Our starting design is a nanobody of 117 residues, lying against the helices and N-terminal stretch of a transcriptional regulator from Planctomycetia. All three CDR loops reach the target, with some help from the framework.

Here is the target: MALTREFIETIKDRADKSPAFRIGLLQEAATAFVTGEPELGRILLRDFVKCTIGFEKLANELGAKSPSVKRMLSAKGNPSSNNLAAIIDILQKQEGVTLDVVTQGKPKPKRSLEKV

And here is the starting nanobody: QVQLAESGGGLVQPGGSLRLSCSASGGTSRIRYNGWYRQAPGKQRELVASIITFGEDYTNYADSVKGRFTISRDNVEKRVYLEMNNLKPEDTAVYYCNAQDYFTQYWGQGTQVTVSS

Co-folded model of the target and the binder:
């Protein structure tokens, strides 16, 4: 069953009006990739792009074609890790933020140091 | 599978209050949208209130209920509430709890709210 118009339209409206909402959407996308849900991650990035810079500008920055980037971020897309990393980097810079990965619900133990 | 169950409906006089509760069980970790919908006899199902979470919660209300109804969510208890105040006869309907992740939506069975003198 497809998502309701109310859900979809809320995402569009809030992303247009709220940097905090856009950053939350981007964080959720990154989280989806690191928790093994890449289809969700791609869909969230797609929606972020649709509500922000758009596919033409993103594709230009990647050196790719707009239909290709749309396909990469579709539910059935399969972007290379290099393309995915480049997309996320472009979107972070657009928002003026750096995404940082932390462990959930626990202090960081003495392990490899995590930067930004 | 997410399962939703509503409670708290009933008969109330105009000007009264009710609190609807929606319990959720199953794999709820990716639910990002919760909504209350209602359907009166002969009418289409309509959105009453919704809450969406990306970082922070964002709520939305139908114009007819703004200022009277409040949606809230308890993530610990896995419950969504609809606080309904100053109820009017036109609020009479079956109220449905809805939850969505990015792939699937889930519906409860509905609970009747009747506002009548």
């Amino acid at each position: 069953m497809a998502l309701t118009r109310e859900f979809i339209e809320t995402i569009k409206d809030r992303a247009d009006k709220s940097p905090a909402f856009r950053i939350g959407l981007l964080q959720e996308a990154a989280t989806a990739f690191v928790t093994g849900e890449p289809e969700l991650g791609r869909i969230l990035l797609r929606d972020f792009v649709k509500c922000t810079i758009g596919f033409e500008k993103l594709a230009n920055e990647l050196g790719a074609k707009s239909p290709s980037v749309k396909r990469m971020l579709s539910a059935k897309g399969n972007p290379s890790s290099n393309n995915l990393a480049a997309i996320i980097d472009i979107l972070q810079k657009q928002e003026g933020v750096t995404l940082d990965v932390v462990t959930q619900g626990k202090p960081k133990p003495k392990r490899s140091l995590e930067k930004v | 599978q997410v399962q939703l169950a509503e409670s708290g409906g009933g008969l109330v006089q105009p000007g009264g209050s009710l609190r609807l509760s929606c319990s959720a069980s199953g794999g709820t970790s990716r639910i990002r949208y919760n909504g209350w919908y209602r359907q009166a006899p002969g009418k289409q199902r309509e959105l009453v209130a919704s809450i969406i979470t990306f970082g922070e919660d964002y709520t939305n209300y139908a114009d007819s209920v703004k200022g009277r109804f409040t949606i809230s969510r308890d993530n610990v208890e896995k419950r969504v509430y609809l606080e309904m105040n100053n109820l009017k006869p036109e609020d009479t309907a079956v109220y449905y709890c809805n939850a969505q992740d990015y792939f699937t939506q889930y519906w409860g069975q509905g609970t009747q709210v009747t506002v009548s003198s």

Residues are numbered sequentially along each chain, without an antibody numbering scheme. Every structure is computed, and every change in binding is a prediction model's assessment of the interface, not a measurement.

The binder's Tyr33, Ile52, Phe54 and Tyr102 cover a largely hydrophobic patch around the target's Phe7 and Ile11. To one side, CDR1 arginines meet target glutamates, while CDR3 runs along the target's N-terminus.

We begin with R30G in CDR1, which ranks worse than the starting design. The binder's Arg30 forms a salt bridge with the target's Glu37, and glycine has no side chain to supply that charge. The model cannot place this variant reliably, so blaming the lost bridge is an inference.

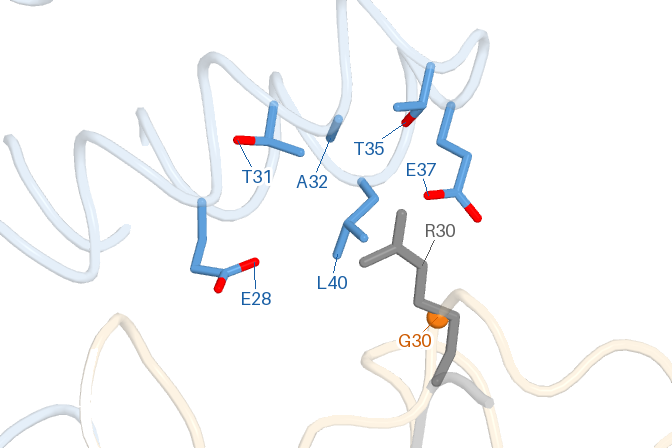
R30G near the target's Glu28 and Glu37, with the old side chain in gray, the new one in orange and target residues in blue. Throughout, dashed lines are the polar contacts of just the one model drawn; a bond that most other predictions lack is treated as absent in the text.

Next, Y58V in CDR2 underperforms in silico. The binder's Tyr58 rests against the target's Arg14 and Phe21, and hydrogen-bonds to Ser18 and the Phe21 backbone. Valine is probably too short to cover that surface, though its docking is too uncertain to tell.

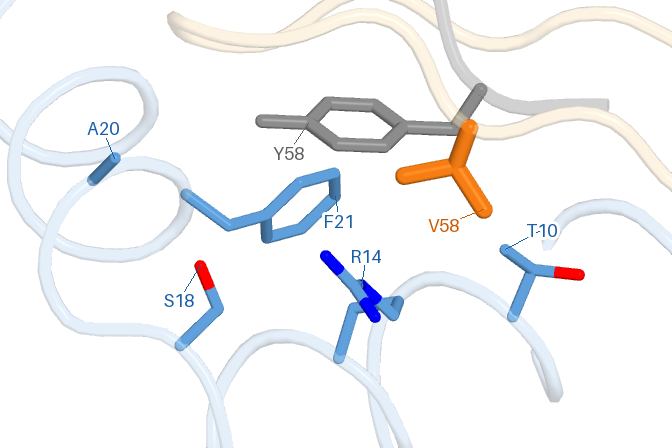
Y58V with the target's Arg14, Ser18 and Phe21.

With Y33L in CDR1, predicted binding is weaker. The tyrosine lies against the target's Glu6 and Phe7, and leucine keeps the hydrophobic character without the flat ring. That shape may matter, but no dependable pose emerges.

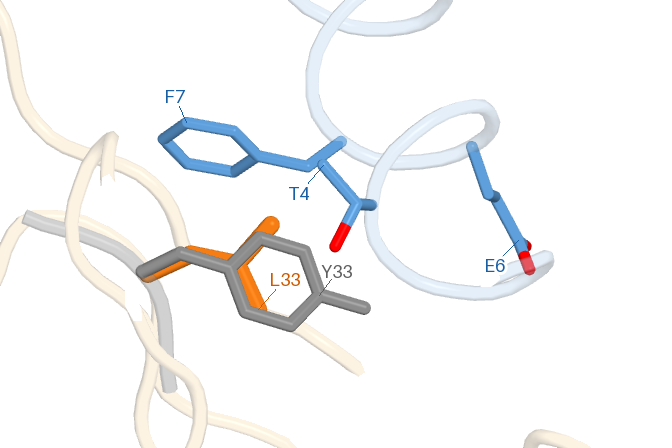
Y33L with the target's Glu6 and Phe7.

Y58R is less likely to bind, by the model. It swaps the ring beside the target's Arg14 for another positive charge. Repulsion is plausible, although the binder's placement is unresolved.

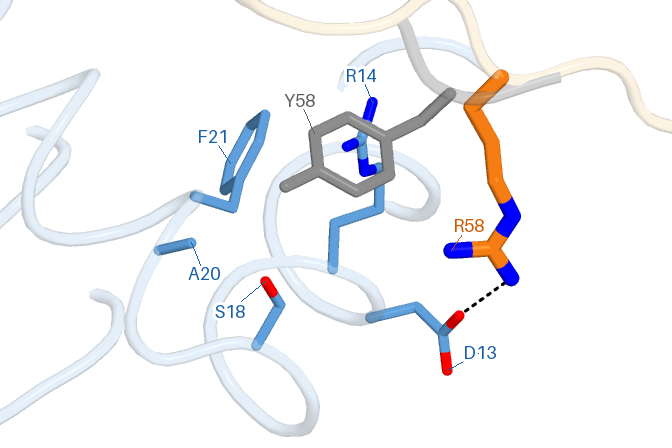
Y58R with the target's Arg14, Ser18 and Phe21.

R30S ranks far worse. Serine is short and neutral, so it cannot replace the salt bridge to the target's Glu37. With no trustworthy pose, we cannot say why it fares even worse than glycine.

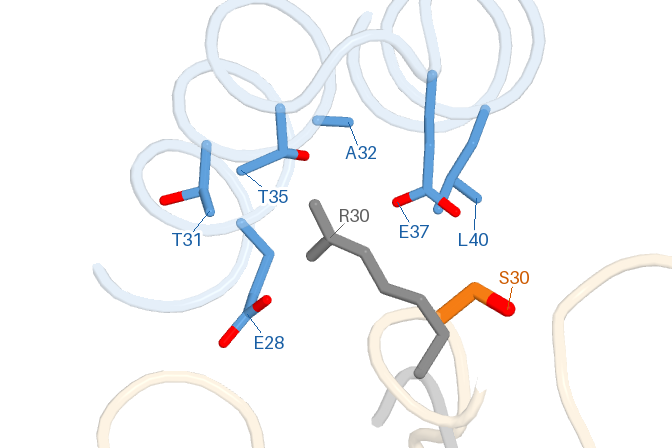
R30S with the target's Glu28 and Glu37.

Together, R30I and Y58T underperform by a wide margin in silico. Isoleucine removes the charge facing the target's Glu37, and threonine removes the ring against Arg14 and Phe21. The model settles on no clear arrangement, and either mutation could be responsible. The starting design remains the running best.

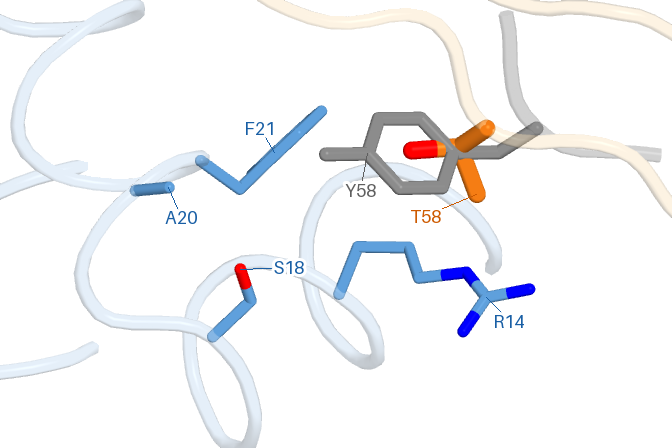
Y58T with the target's Arg14 and Phe21.

Now take R32F in CDR1, which outperforms the running best in silico. The arginine forms a salt bridge with the target's Glu28. Phenylalanine gives that up, but stays against Glu28 and also reaches Leu40. Elsewhere, the binder's Phe54 gains the target's Phe7 and Tyr102 gains Asp47, while Ile52 loses Ile11. Hydrophobic coverage seems more valuable here than the charge pair, and we carry R32F forward.

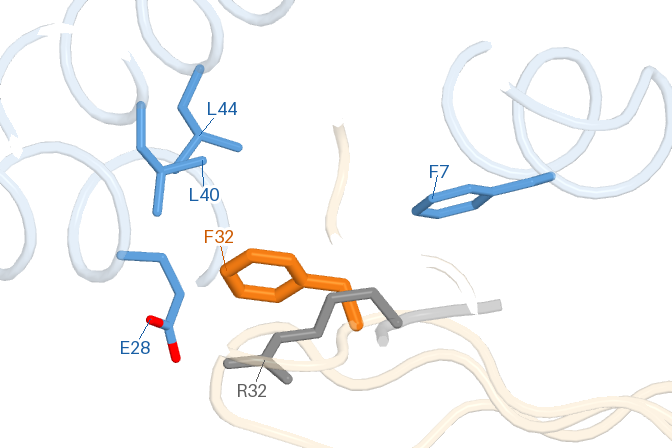
R32F with the target's Glu28 and Leu40.

Pairing R30K with Q100E in CDR3 gives stronger predicted binding. In the running best, Arg30 bridges to the target's Glu28 and Glu37, whereas lysine holds only Glu28. Glu100, like the glutamine before it, touches the target's Leu3, Thr4 and Phe7 and hydrogen-bonds to Thr4. Farther off, the binder's Asn60 and Thr59 backbone gain hydrogen bonds to the target's Arg14. These may help, but neither mutation can take the credit alone. Both join the running best.

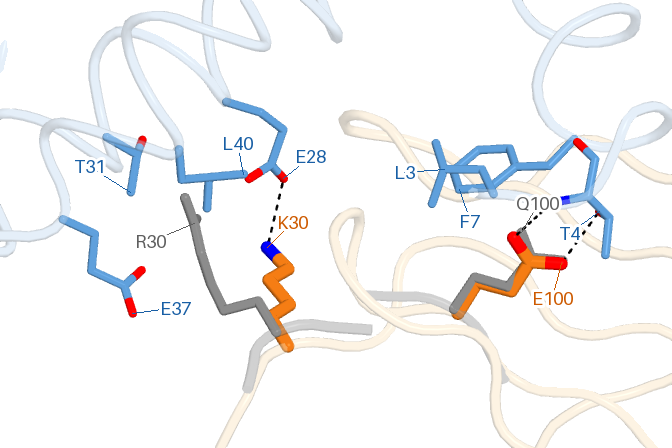
Q100E and R30K with the target's Thr4, Phe7, Glu28 and Glu37.

Y58L ranks worse. Leucine still contacts the target's Arg14 and Phe21, yet the hydrogen bonds from the binder's Thr59 and Asn60 to Arg14 disappear. Perhaps the tyrosine ring holds that arginine where its neighbors can reach it.

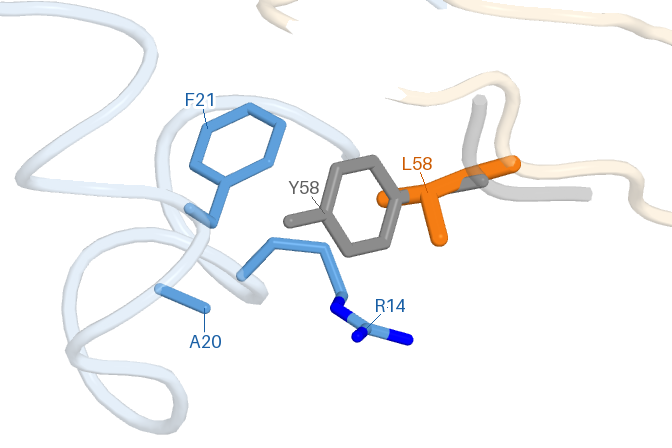
Y58L with the target's Arg14 and Phe21.

For Y33I, predicted binding is much weaker. Isoleucine keeps the tyrosine's contact with the target's Phe7 but loses Glu6. The binder's framework Tyr37 also lets go of Glu6, hydrogen bond included, and Ile52 loses the target's Thr10. As with leucine, a smaller aliphatic side chain seems a poor substitute for a broad ring.

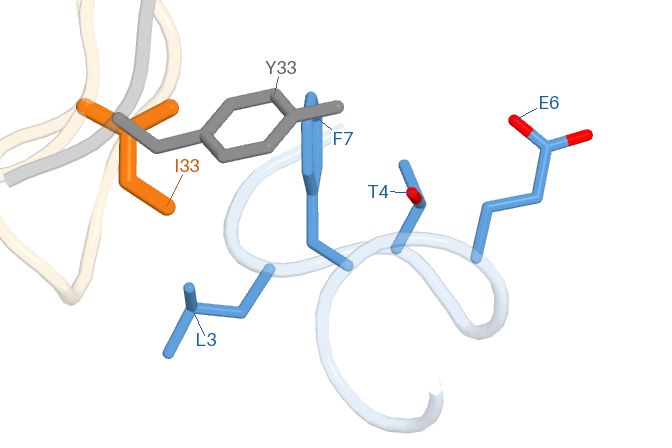
Y33I with the target's Glu6 and Phe7.

The combination of T28S in CDR1 and Q105E in CDR3 is less likely to bind, by the model. Neither residue at binder position 28 makes lasting contact. Gln105 hydrogen-bonds to the backbone of the target's Ala2, whereas glutamate only grazes Ala2 and Thr4. Losing the amide donor could explain the result, though T28S may contribute.

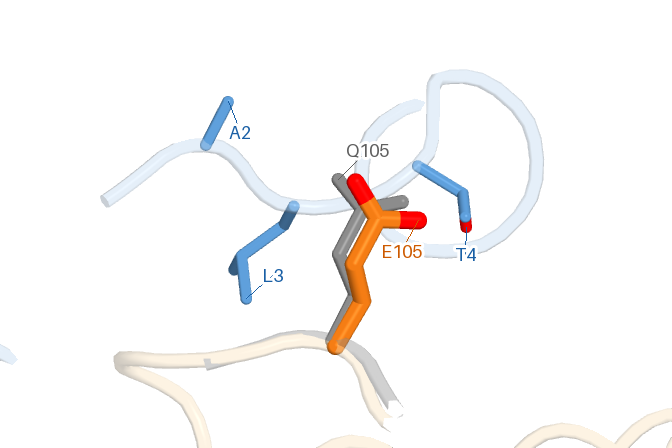
Q105E with the target's Ala2 and Thr4.

G55Y and Y58R, both in CDR2, rank far worse together. Gly55 only brushes the target's Gly24 and Glu28, and the new tyrosine settles against Gly24. Arg58 loses the target's Phe21 and sits against Arg14, putting like charges close together. The binder's Ile52 trades Phe21 for Ile11, and Asn60 gains a hydrogen bond to the target's Glu6 as Tyr37 loses its hold there. Repulsion fits the earlier Y58R trial, but the added bulk at position 55 could also hurt.

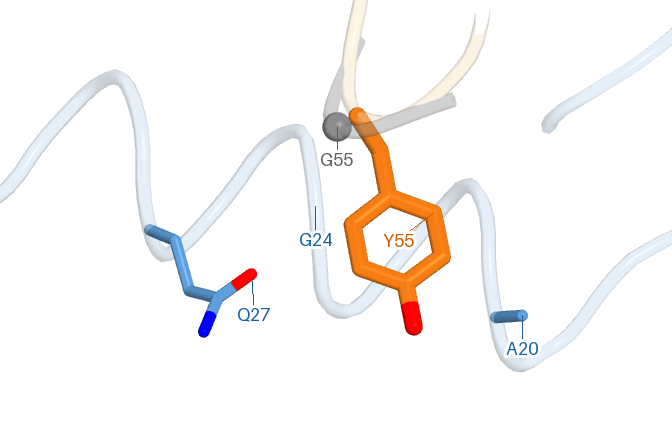
G55Y with the target's Ala20, Gly24 and Gln27.

Q105N underperforms in silico. The shorter amide preserves the hydrogen bond to the target's Ala2 backbone and adds contact with Thr4, while the binder's Phe54 loses the target's Phe7. These contacts offer no clear explanation, and Gln105 stays.

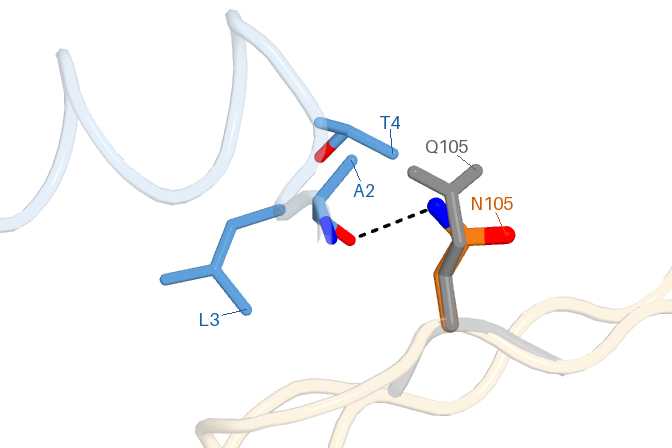
Q105N with the target's Ala2 and Thr4.

F54M in CDR2 is more likely to bind, by the model. Methionine keeps the phenylalanine's contacts with the target's Phe21, Gly24 and Leu25, but gives up Phe7, Ile11, Glu28 and Leu44. Meanwhile, the binder's Gly55 backbone gains a hydrogen bond to the target's Glu28, and Gln105 comes against Thr4. A slimmer, flexible side chain may let the loop sit better even while touching less itself. F54M enters the running best.

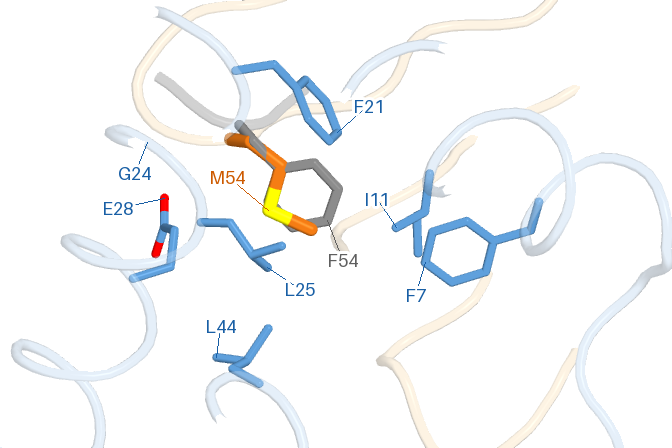
F54M with the target's Phe21, Gly24, Leu25 and Glu28.

Y33W ranks better. Tryptophan retains the tyrosine's contacts with the target's Glu6 and Phe7 and extends to Thr10. The binder's Phe32 now reaches Phe7, and Ile52 and Met54 both regain Ile11. Given the leucine and isoleucine results, this site appears to reward a wide aromatic surface. We keep Y33W.

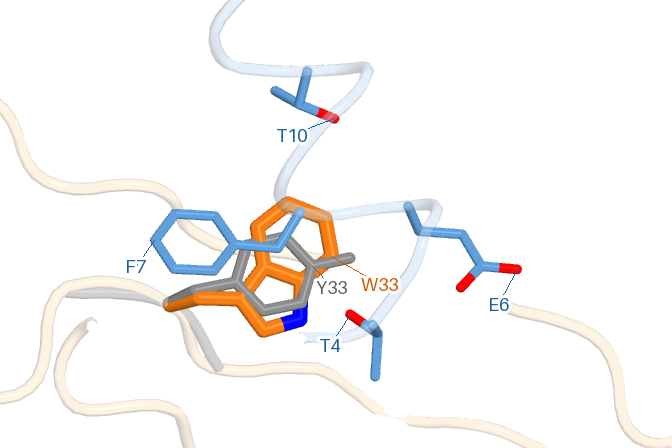
Y33W with the target's Glu6, Phe7 and Thr10.

With F32N and F103R, the latter in CDR3, predicted binding is far weaker. Phe32 covers the target's Phe7, Glu28 and Leu40, and Phe103 covers Glu39 and Leu40. Their polar replacements make only glancing contact, although the binder's Tyr102 picks up the target's Leu3. Stripping both rings from Leu40 is a likely cause, but we cannot divide the blame.

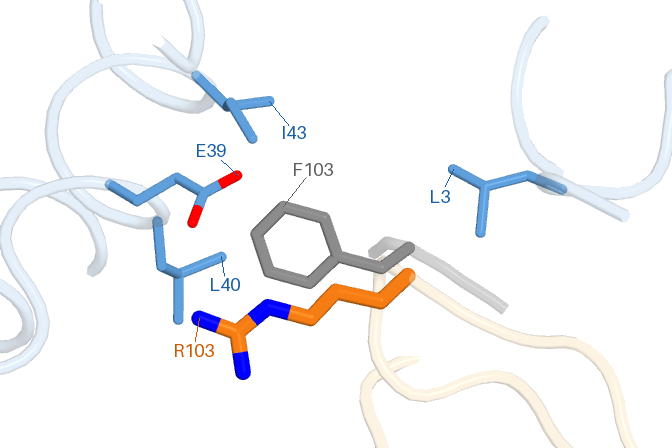
F103R with the target's Leu3, Glu39 and Leu40.

N98R with E100L, both in CDR3, underperforms badly in silico. Asn98 scarcely meets the target's Thr4, and arginine adds bulk and charge there. Leucine's side chain cannot make Glu100's hydrogen bonds to Thr4. Either could matter, and the model offers no reliable pose to decide between them.

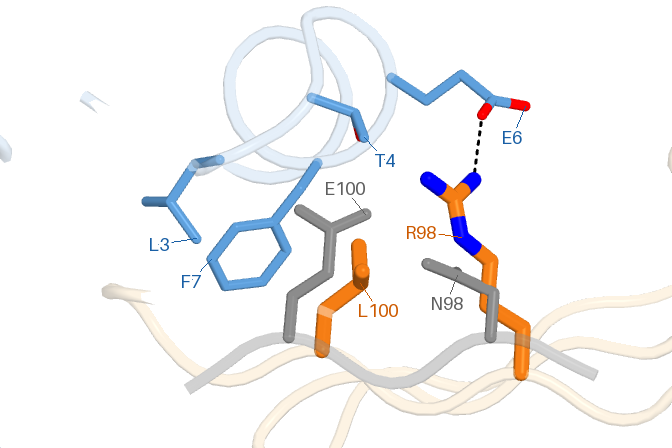
E100L and N98R with the target's Leu3, Thr4 and Phe7.

The best design overall therefore carries R30K, R32F, Y33W, F54M and Q100E. It ranks far better than the start, and the model is confident in its interface.

Here is its sequence: QVQLAESGGGLVQPGGSLRLSCSASGGTSKIFWNGWYRQAPGKQRELVASIITMGEDYTNYADSVKGRFTISRDNVEKRVYLEMNNLKPEDTAVYYCNAEDYFTQYWGQGTQVTVSS

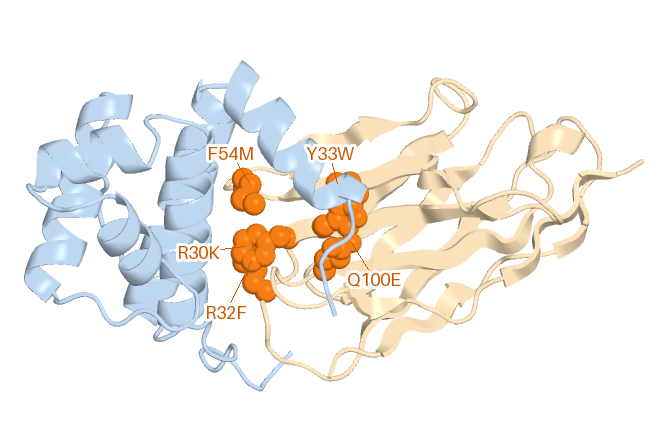
The final complex, with the target in pale blue, the binder in pale orange and side chains that differ from the start as orange spheres.

So what does this target want from a binder? The predictions favor a hydrophobic center over its Phe7, Ile11, Phe21 and Leu40. On the binder, that means phenylalanine at 32, a broad aromatic ring at 33 and flexible methionine at 54. Ile52, Tyr102 and Phe103 complete that surface, though none is tested alone.

Around the center, the predictions favor a positive side chain at binder position 30 facing the target's glutamates, and tyrosine at 58 against its Arg14 and Phe21. Along the target's N-terminus, they favor a hydrogen-bonding residue at binder position 100 and glutamine at 105.

They argue against removing the charge at 30, putting smaller aliphatic residues at 33 or 58, placing a positive charge beside the target's Arg14, and making 32 and 103 polar together.